Scientist: How does a small helical protein grip a surface that mixes greasy side chains with polar backbone and scattered charges? That is the problem on the ATP synthase epsilon chain from Candidatus Aminicenantes bacterium.

The target sequence is: MRRTDRIHLRVIAPGRFVLDEEVDEVLLPGLDGQIGILPGHRPLILGLGRGELFYRRGEKQNHLSLAGGYATISPREVIVFTDGTEEKKPAAAGD

The starting 87-residue minibinder is: DRLERIREIIERLEELVERFEEIVERAEEEDLKTIERILRDFGFGGYWIASGRESKEEIIEFFKSIIEFNEVFLADFKERLEEEEEQ

Computed backbone of the complex, before any changes:
């Protein structure tokens, strides 16, 4: 398994890095459905719905709930900008 | 290390805002086909926009909303950068 064939995945909420990892694959909750991103994906801006982000490193699969937002995608990078995640903040500011 | 990560994301957000503002400015003067070509040339012409039956106004509104979204991120990360530099 080649280390140079990974995606730098960052999930960012205002003022904080929620996730910052090197991963093999990312599945994003696009507005029209799930979109899979592998290393080398062409540049893309993607609107995100409320849903699950999945990411995999080796045989370990993980997931994270997103409250929407958008993502920028490039051959070695995915950055997700979101209002919130599955943690204890999903509606705290709004409630 | 941490300062570098913060600086990098600030630079990326500033570049995105500049590009998004350029898109909005041009979109107010151009037809939809021209806007789609501009987005493709910037590498933003993905599934989201290319599938669009969206009106020009909806595209402008989306980019304006993510500009505002990015400004919140910029303000927060710039504040964090100054705090980290002051130790």
């Amino acid at each position: 398994m080649r280390r140079t064939d990974r995606i730098h995945l960052r999930v960012i909420a205002p003022g904080r890095f929620v996730l910052d990892e090197e991963v093999d694959e990312v599945l994003l909750p696009g507005l029209d459905g799930q979109i899979g991103i592998l290393p080398g994906h062409r540049p893309l801006i993607l609107g995100l719905g409320r849903g699950e982000l999945f990411y995999r490193r080796g045989e370990k699969q993980n997931h994270l709930s997103l409250a929407g937002g958008y993502a920028t995608i490039s051959p070695r990078e995915v950055i997700v900008f979101t209002d919130g995640t599955e943690e204890k903040k999903p509606a705290a500011a709004g409630d | 290390d941490r300062l570098e990560r913060i600086r990098e994301i600030i630079e990326r957000l500033e570049e995105l805002v500049e590009r998004f503002e350029e898109i909005v400015e041009r979109a107010e003067e151009e037809d939809l086909k021209t806007i789609e070509r501009i987005l493709r040339d910037f590498g933003f012409g993905g599934y989201w926009i290319a599938s669009g039956r969206e009106s020009k106004e909806e595209i402008i509104e989306f980019f304006k909303s993510i500009i505002e979204f990015n400004e919140v991120f910029l303000a927060d990360f710039k504040e964090r950068l100054e705090e980290e530099e002051e130790q």

Colleague: Binder helices 1 and 3 cover the target's I12, F17, Y70 and F81, while a binder loop lies beside its L44 and I45. All structures and effects here are computed, not measured. Each mutant is built on and compared with the reference, the best binder so far.

Scientist: Is the effect of W48M on affinity positive, negative or null?

Colleague: Positive, by prediction, so it becomes the reference. In the binder loop, W48 has no steady contact. M48 rests against target I35 and L46 and forms backbone hydrogen bonds with target I45 and G47, while binder F44 and G46 gain backbone bonds too. The slimmer side chain probably lets the loop settle along the strand.

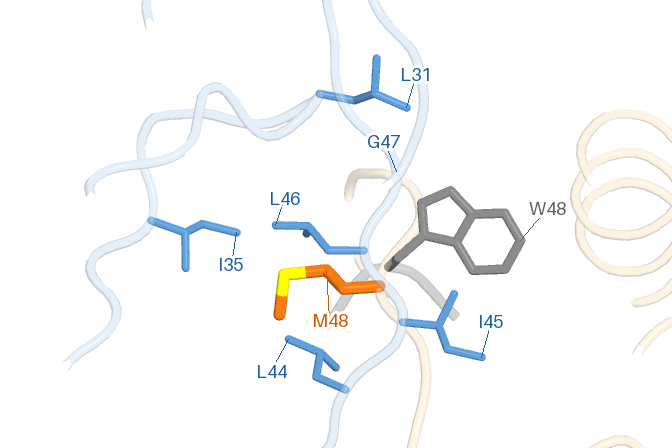
W48M, with the old side chain gray, the new one orange, and target residues including I35, I45, L46 and G47 blue. Only one of the repeated predictions is pictured each time, with dashes for its possible hydrogen bonds; the text counts only contacts that most of the models share.

Scientist: Is the binder worse after L16Q/D76P/F77H?

Colleague: Yes, it is predicted to bind far worse. In the reference, L16 meets target T72 and F81, D76 meets target P14, and F77 lies against target I12 and G15 through F17. The mutant cannot be placed reliably. Added polarity or a proline within helix 3 could be responsible.

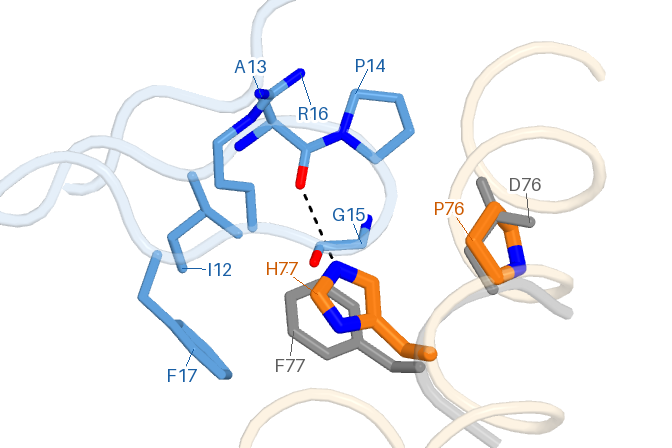
F77H and D76P beside target I12 through F17.

Scientist: If we swap in G43E/F69N/F73H, does the binder hold on any differently?

Colleague: Yes, its predicted hold is far weaker. Loop residue G43 only grazes target P43, but F69 and F73 on helix 3 cover a patch including target P14, Y70 and F81. With no trustworthy arrangement for the mutant, no single mutation can be blamed.

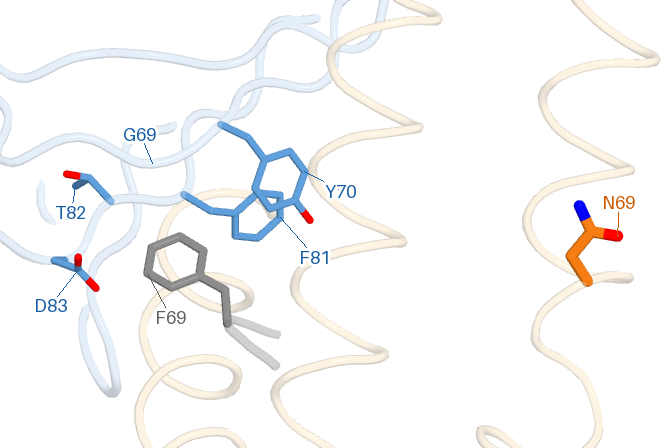
F69N, laid onto the earlier design's pose, near target G69, Y70, F81 and D83.

Scientist: Should I prioritize R12K?

Colleague: No particular reason; predicted binding is about unchanged, and the reference stays. Either helix 1 residue forms a salt bridge with target E77 while sitting near the like-charged target R10. Lysine also touches target I79, without evident benefit.

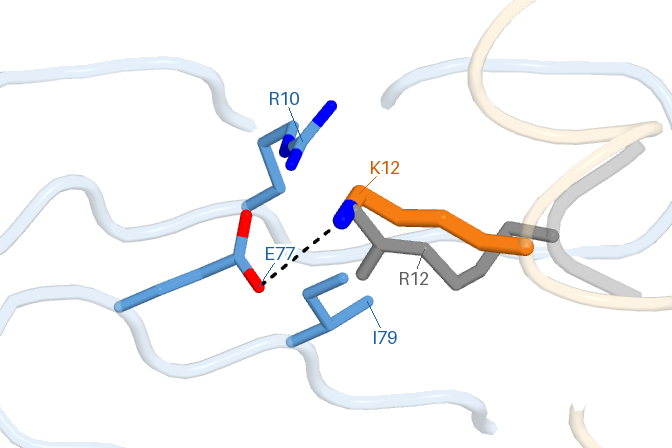
R12K with target R10, E77 and I79.

Scientist: What is R12K/F62L/F77W likely to do to binding?

Colleague: The prediction is that it diminishes it. K12 keeps the salt bridge, and W77 keeps the phenylalanine's contacts while adding a hydrogen bond to the target A13 backbone. However, L62 on helix 3 loses target I45 and G47, binder F44 and G46 lose backbone bonds, and binder I9 leaves target F81. F62 may help support the loop, though it is not changed alone.

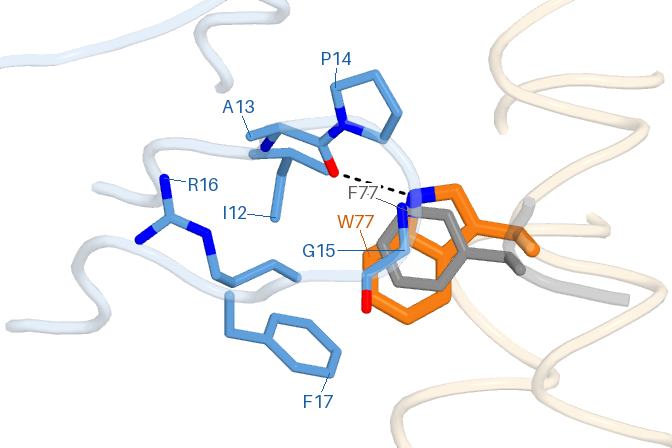
F77W beside target I12 through F17.

Scientist: Is D76A a stronger or weaker binder than the reference?

Colleague: Stronger, as modelled, and it is carried forward with W48M. Both residues touch target P14, so contacts do not explain the gain. Alanine may help by favoring the helix and removing a charge beside a nonpolar ring.

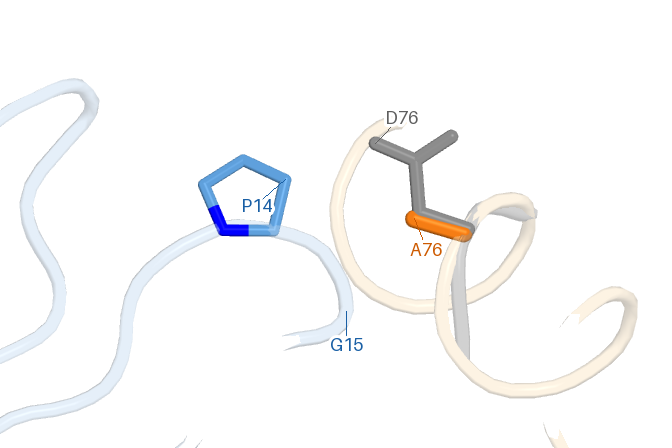
D76A with target P14 and G15.

Scientist: Does I49P have a positive, negative or null effect?

Colleague: Null for predicted affinity, so it is not kept. Loop residue I49 brushes target L31 and G47. Proline sits more firmly against that leucine, but to no clear advantage.

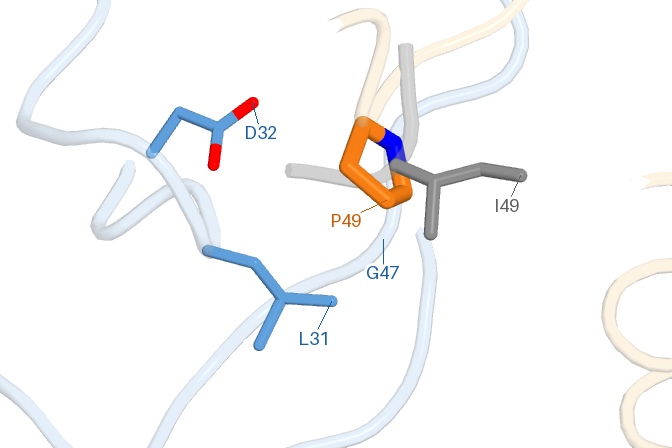
I49P near target L31, D32 and G47.

Scientist: Does L13R/F20Y/F69Y bind worse than the reference?

Colleague: Yes, far worse by prediction. On helix 1, L13 covers target F81 and F20 covers target I45 and Y70, while binder F69 touches both target rings. The mutant has no dependable docked structure. Burying a charge or extra hydroxyls there could be costly.

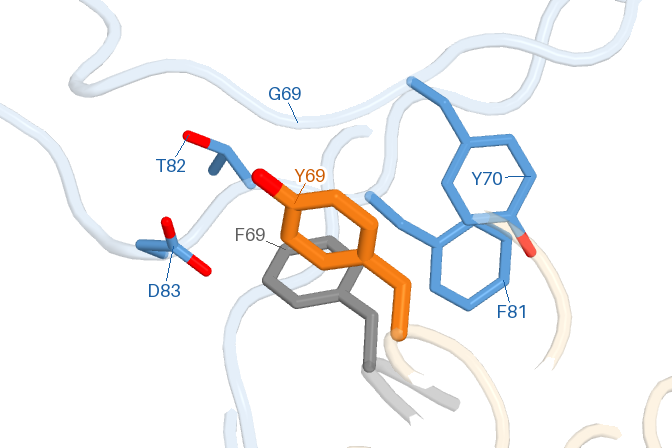
F69Y with target G69, Y70, F81, T82 and D83.

Scientist: Does swapping in Y47P/F69K/F73H change the hold?

Colleague: Yes, it is predicted to hold better, and all three join the reference. K69 trades most of phenylalanine's packing for a salt bridge with target D83. H73 keeps target I12, A13, P14 and F81 and hydrogen-bonds to the target T82 backbone. Loop position 47 remains peripheral, and binder F63 gains target I45. Polar groups finding partners may explain the gain, though no mutation is isolated. F73H, earlier part of a far worse mutant, is evidently acceptable in this company.

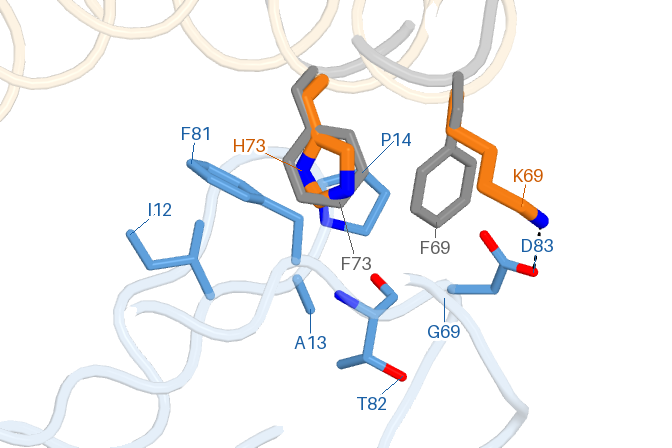
F73H and F69K with target residues including I12, P14, T82 and D83.

Scientist: Does I9V deserve priority?

Colleague: Not especially; expected binding is about the same, so I9 stays. The shorter helix 1 side chain keeps target I12 and F17 but no longer reaches target F81, while binder M48 picks up target L44.

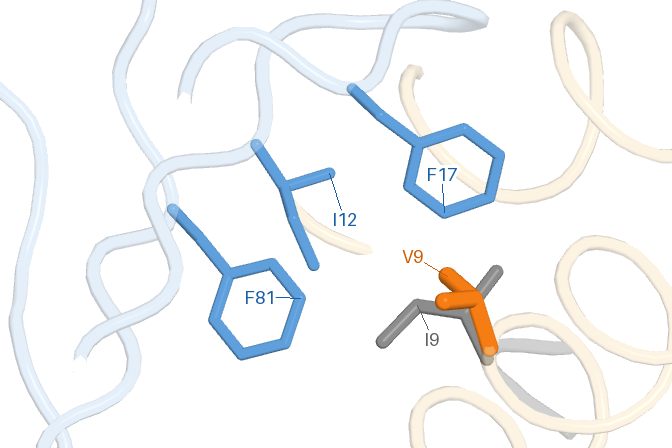
I9V with target I12, F17 and F81.

Scientist: What should I expect from I6M/I49Q/F63E?

Colleague: Weaker predicted binding. Position 6 on helix 1 skims target F17 either way, Q49 loses a faint touch on target L31, and E63 on helix 3 gives up target I45. Binder I9, F20 and R80 also lose contacts, with target F81, Y70 and G15 respectively. Replacing a packing ring with a charge is a plausible, unproven cause.

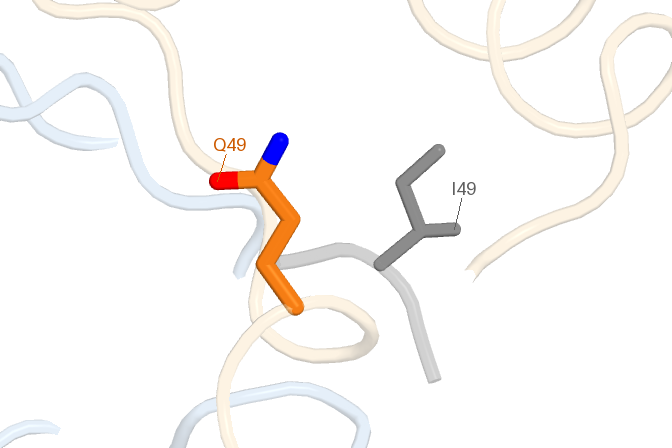
I49Q, with the old binder laid onto the new pose and no target residue close enough to draw.

Scientist: Is F77I stronger or weaker?

Colleague: Far weaker, by prediction. F77 spans target I12, G15, R16 and F17, whereas the mutant finds no convincing placement. Hydrophobicity alone seems insufficient: a branched side chain probably cannot replace the broad, flat ring.

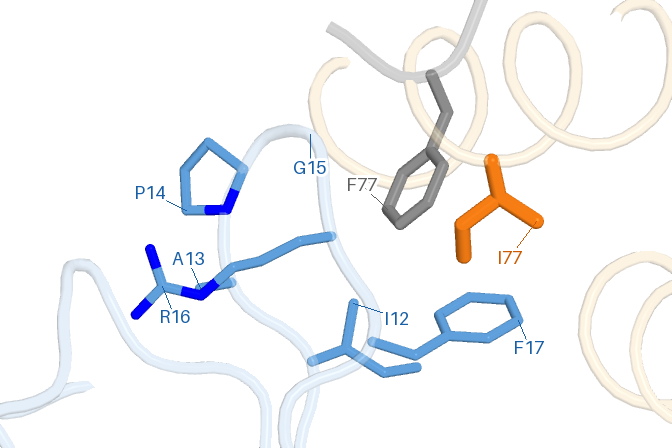
F77I beside target I12 through F17.

Scientist: Is E86A positive, negative or null for affinity?

Colleague: Null, as computed, and it is left out. Neither residue makes a lasting target contact from this end of helix 3.

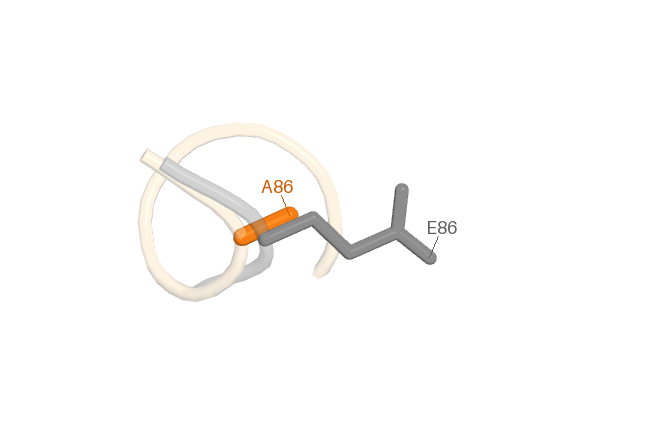
E86A, with no target residue close enough to draw.

Scientist: Is binding worse after N70R?

Colleague: Yes, predicted binding falls sharply. Binder N70, on helix 3, lies against target Y70 and hydrogen-bonds to it, and arginine does neither. Binder I9 and F63 also lose packing, and M48 loses its backbone bond to target G47. The long, charged side chain probably fits poorly where the compact amide sits.

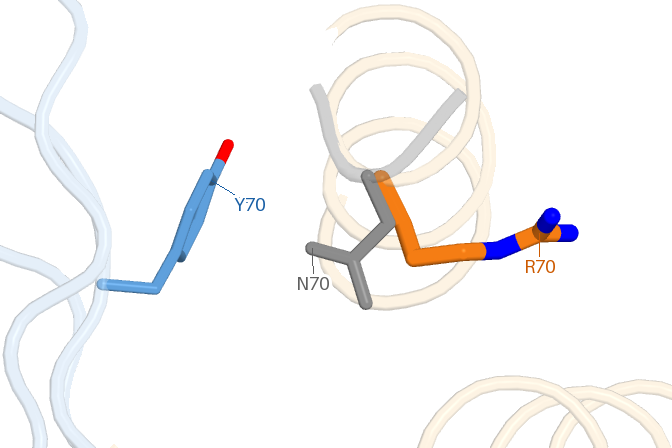
N70R beside target Y70.

Scientist: With I9V/A50D/N70A, is the grip any different?

Colleague: Yes, the modelled grip is much weaker. V9 again loses target F81, loop residue D50 brings like charge near target D32, and A70 scarcely reaches target Y70, losing the hydrogen bond. Binder M48, F62 and K69 shed contacts too, although G43 gains a backbone bond. Since I9V alone is neutral, suspicion falls on the other two.

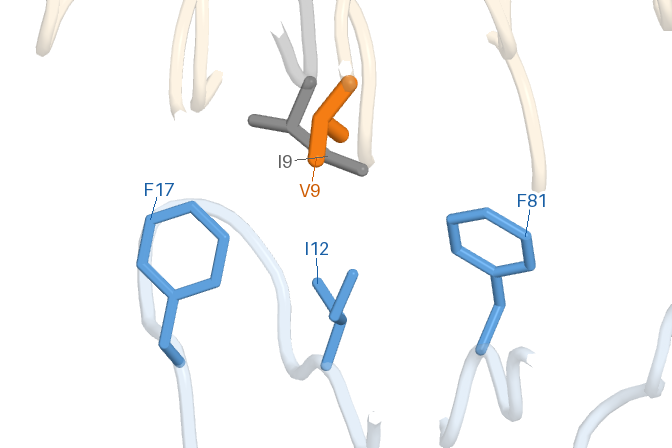
I9V with target I12, F17 and F81.

Scientist: Should I prioritize making G43E/A50D/I66V?

Colleague: No particular reason; computed binding is about level, and the reference stands. E43 rests more fully on target P43, D50 has no steady contact, and V66 on helix 3 keeps target Y70 but loses target I45. Binder M48 loses its bond to target G47. Tolerance of A50D here points toward N70A in the previous mutant, without proving it.

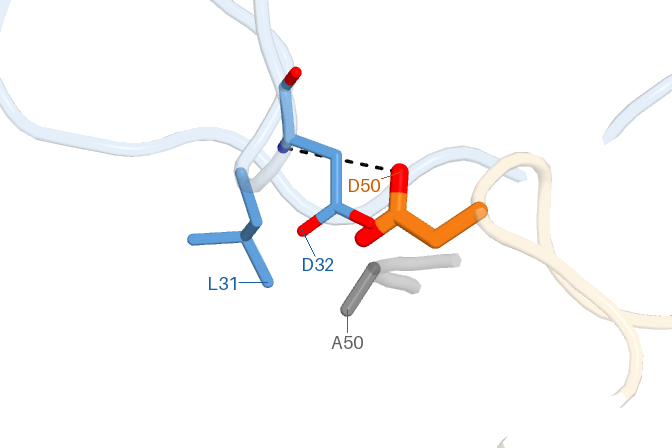
A50D near target L31 and D32.

Scientist: What is F44Y likely to do?

Colleague: Likely nothing to predicted binding, so F44 stays. Tyrosine still leans on target I45 but loses the backbone bonds to target L44 and I45, and binder M48 and F63 lose contacts too. The contacts do not explain why this costs so little.

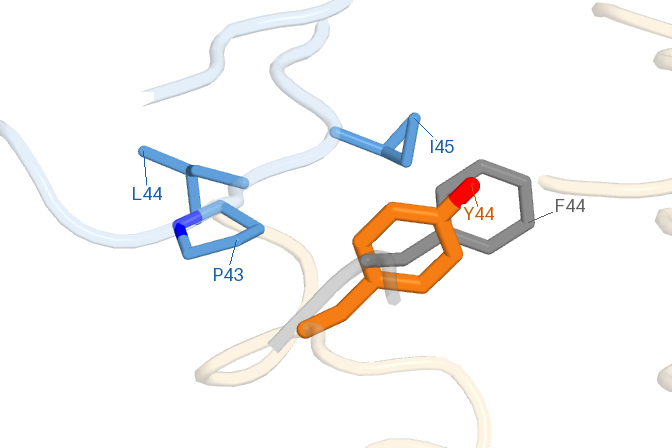
F44Y with target P43, L44 and I45.

Scientist: Which design is best overall?

Colleague: The one carrying Y47P/W48M/F69K/F73H/D76A, predicted to bind far better than the start, with a confidently modelled interface.

Its sequence is: DRLERIREIIERLEELVERFEEIVERAEEEDLKTIERILRDFGFGGPMIASGRESKEEIIEFFKSIIEKNEVHLAAFKERLEEEEEQ

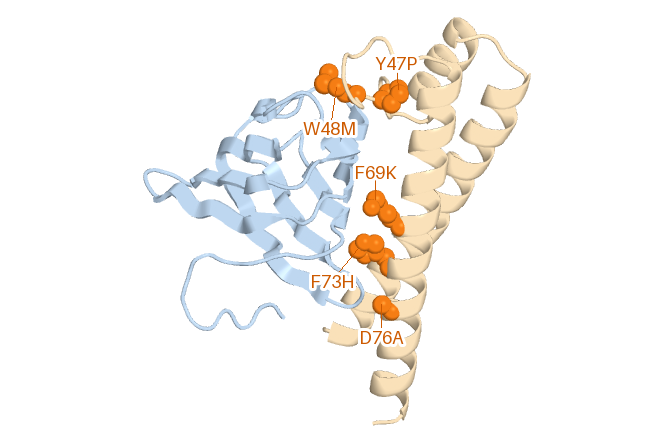
The final complex, with the target pale blue, the binder pale orange, and side chains that differ from the start as orange spheres.

Scientist: So what does this target want from a binder?

Colleague: The predictions favor a nonpolar center, with binder I9, L13, L16 and F20 covering target I12, F17, F81 and Y70, and binder F62, F63 and I66 gathered around target I45. They favor phenylalanine at binder position 77, alanine at 76, and flexible methionine at 48, where the loop pairs with the target's strand.

Polar residues fare well where they have partners: binder N70 with target Y70 and, as introduced together with Y47P, binder K69 and H73 with target D83 and the T82 backbone. The predictions argue most directly against isoleucine at binder position 77 and arginine at 70. More tentatively, from combined mutations, they discourage alanine at 70, a smaller side chain at 62, proline within helix 3, and charge at packing positions such as 13 and 63.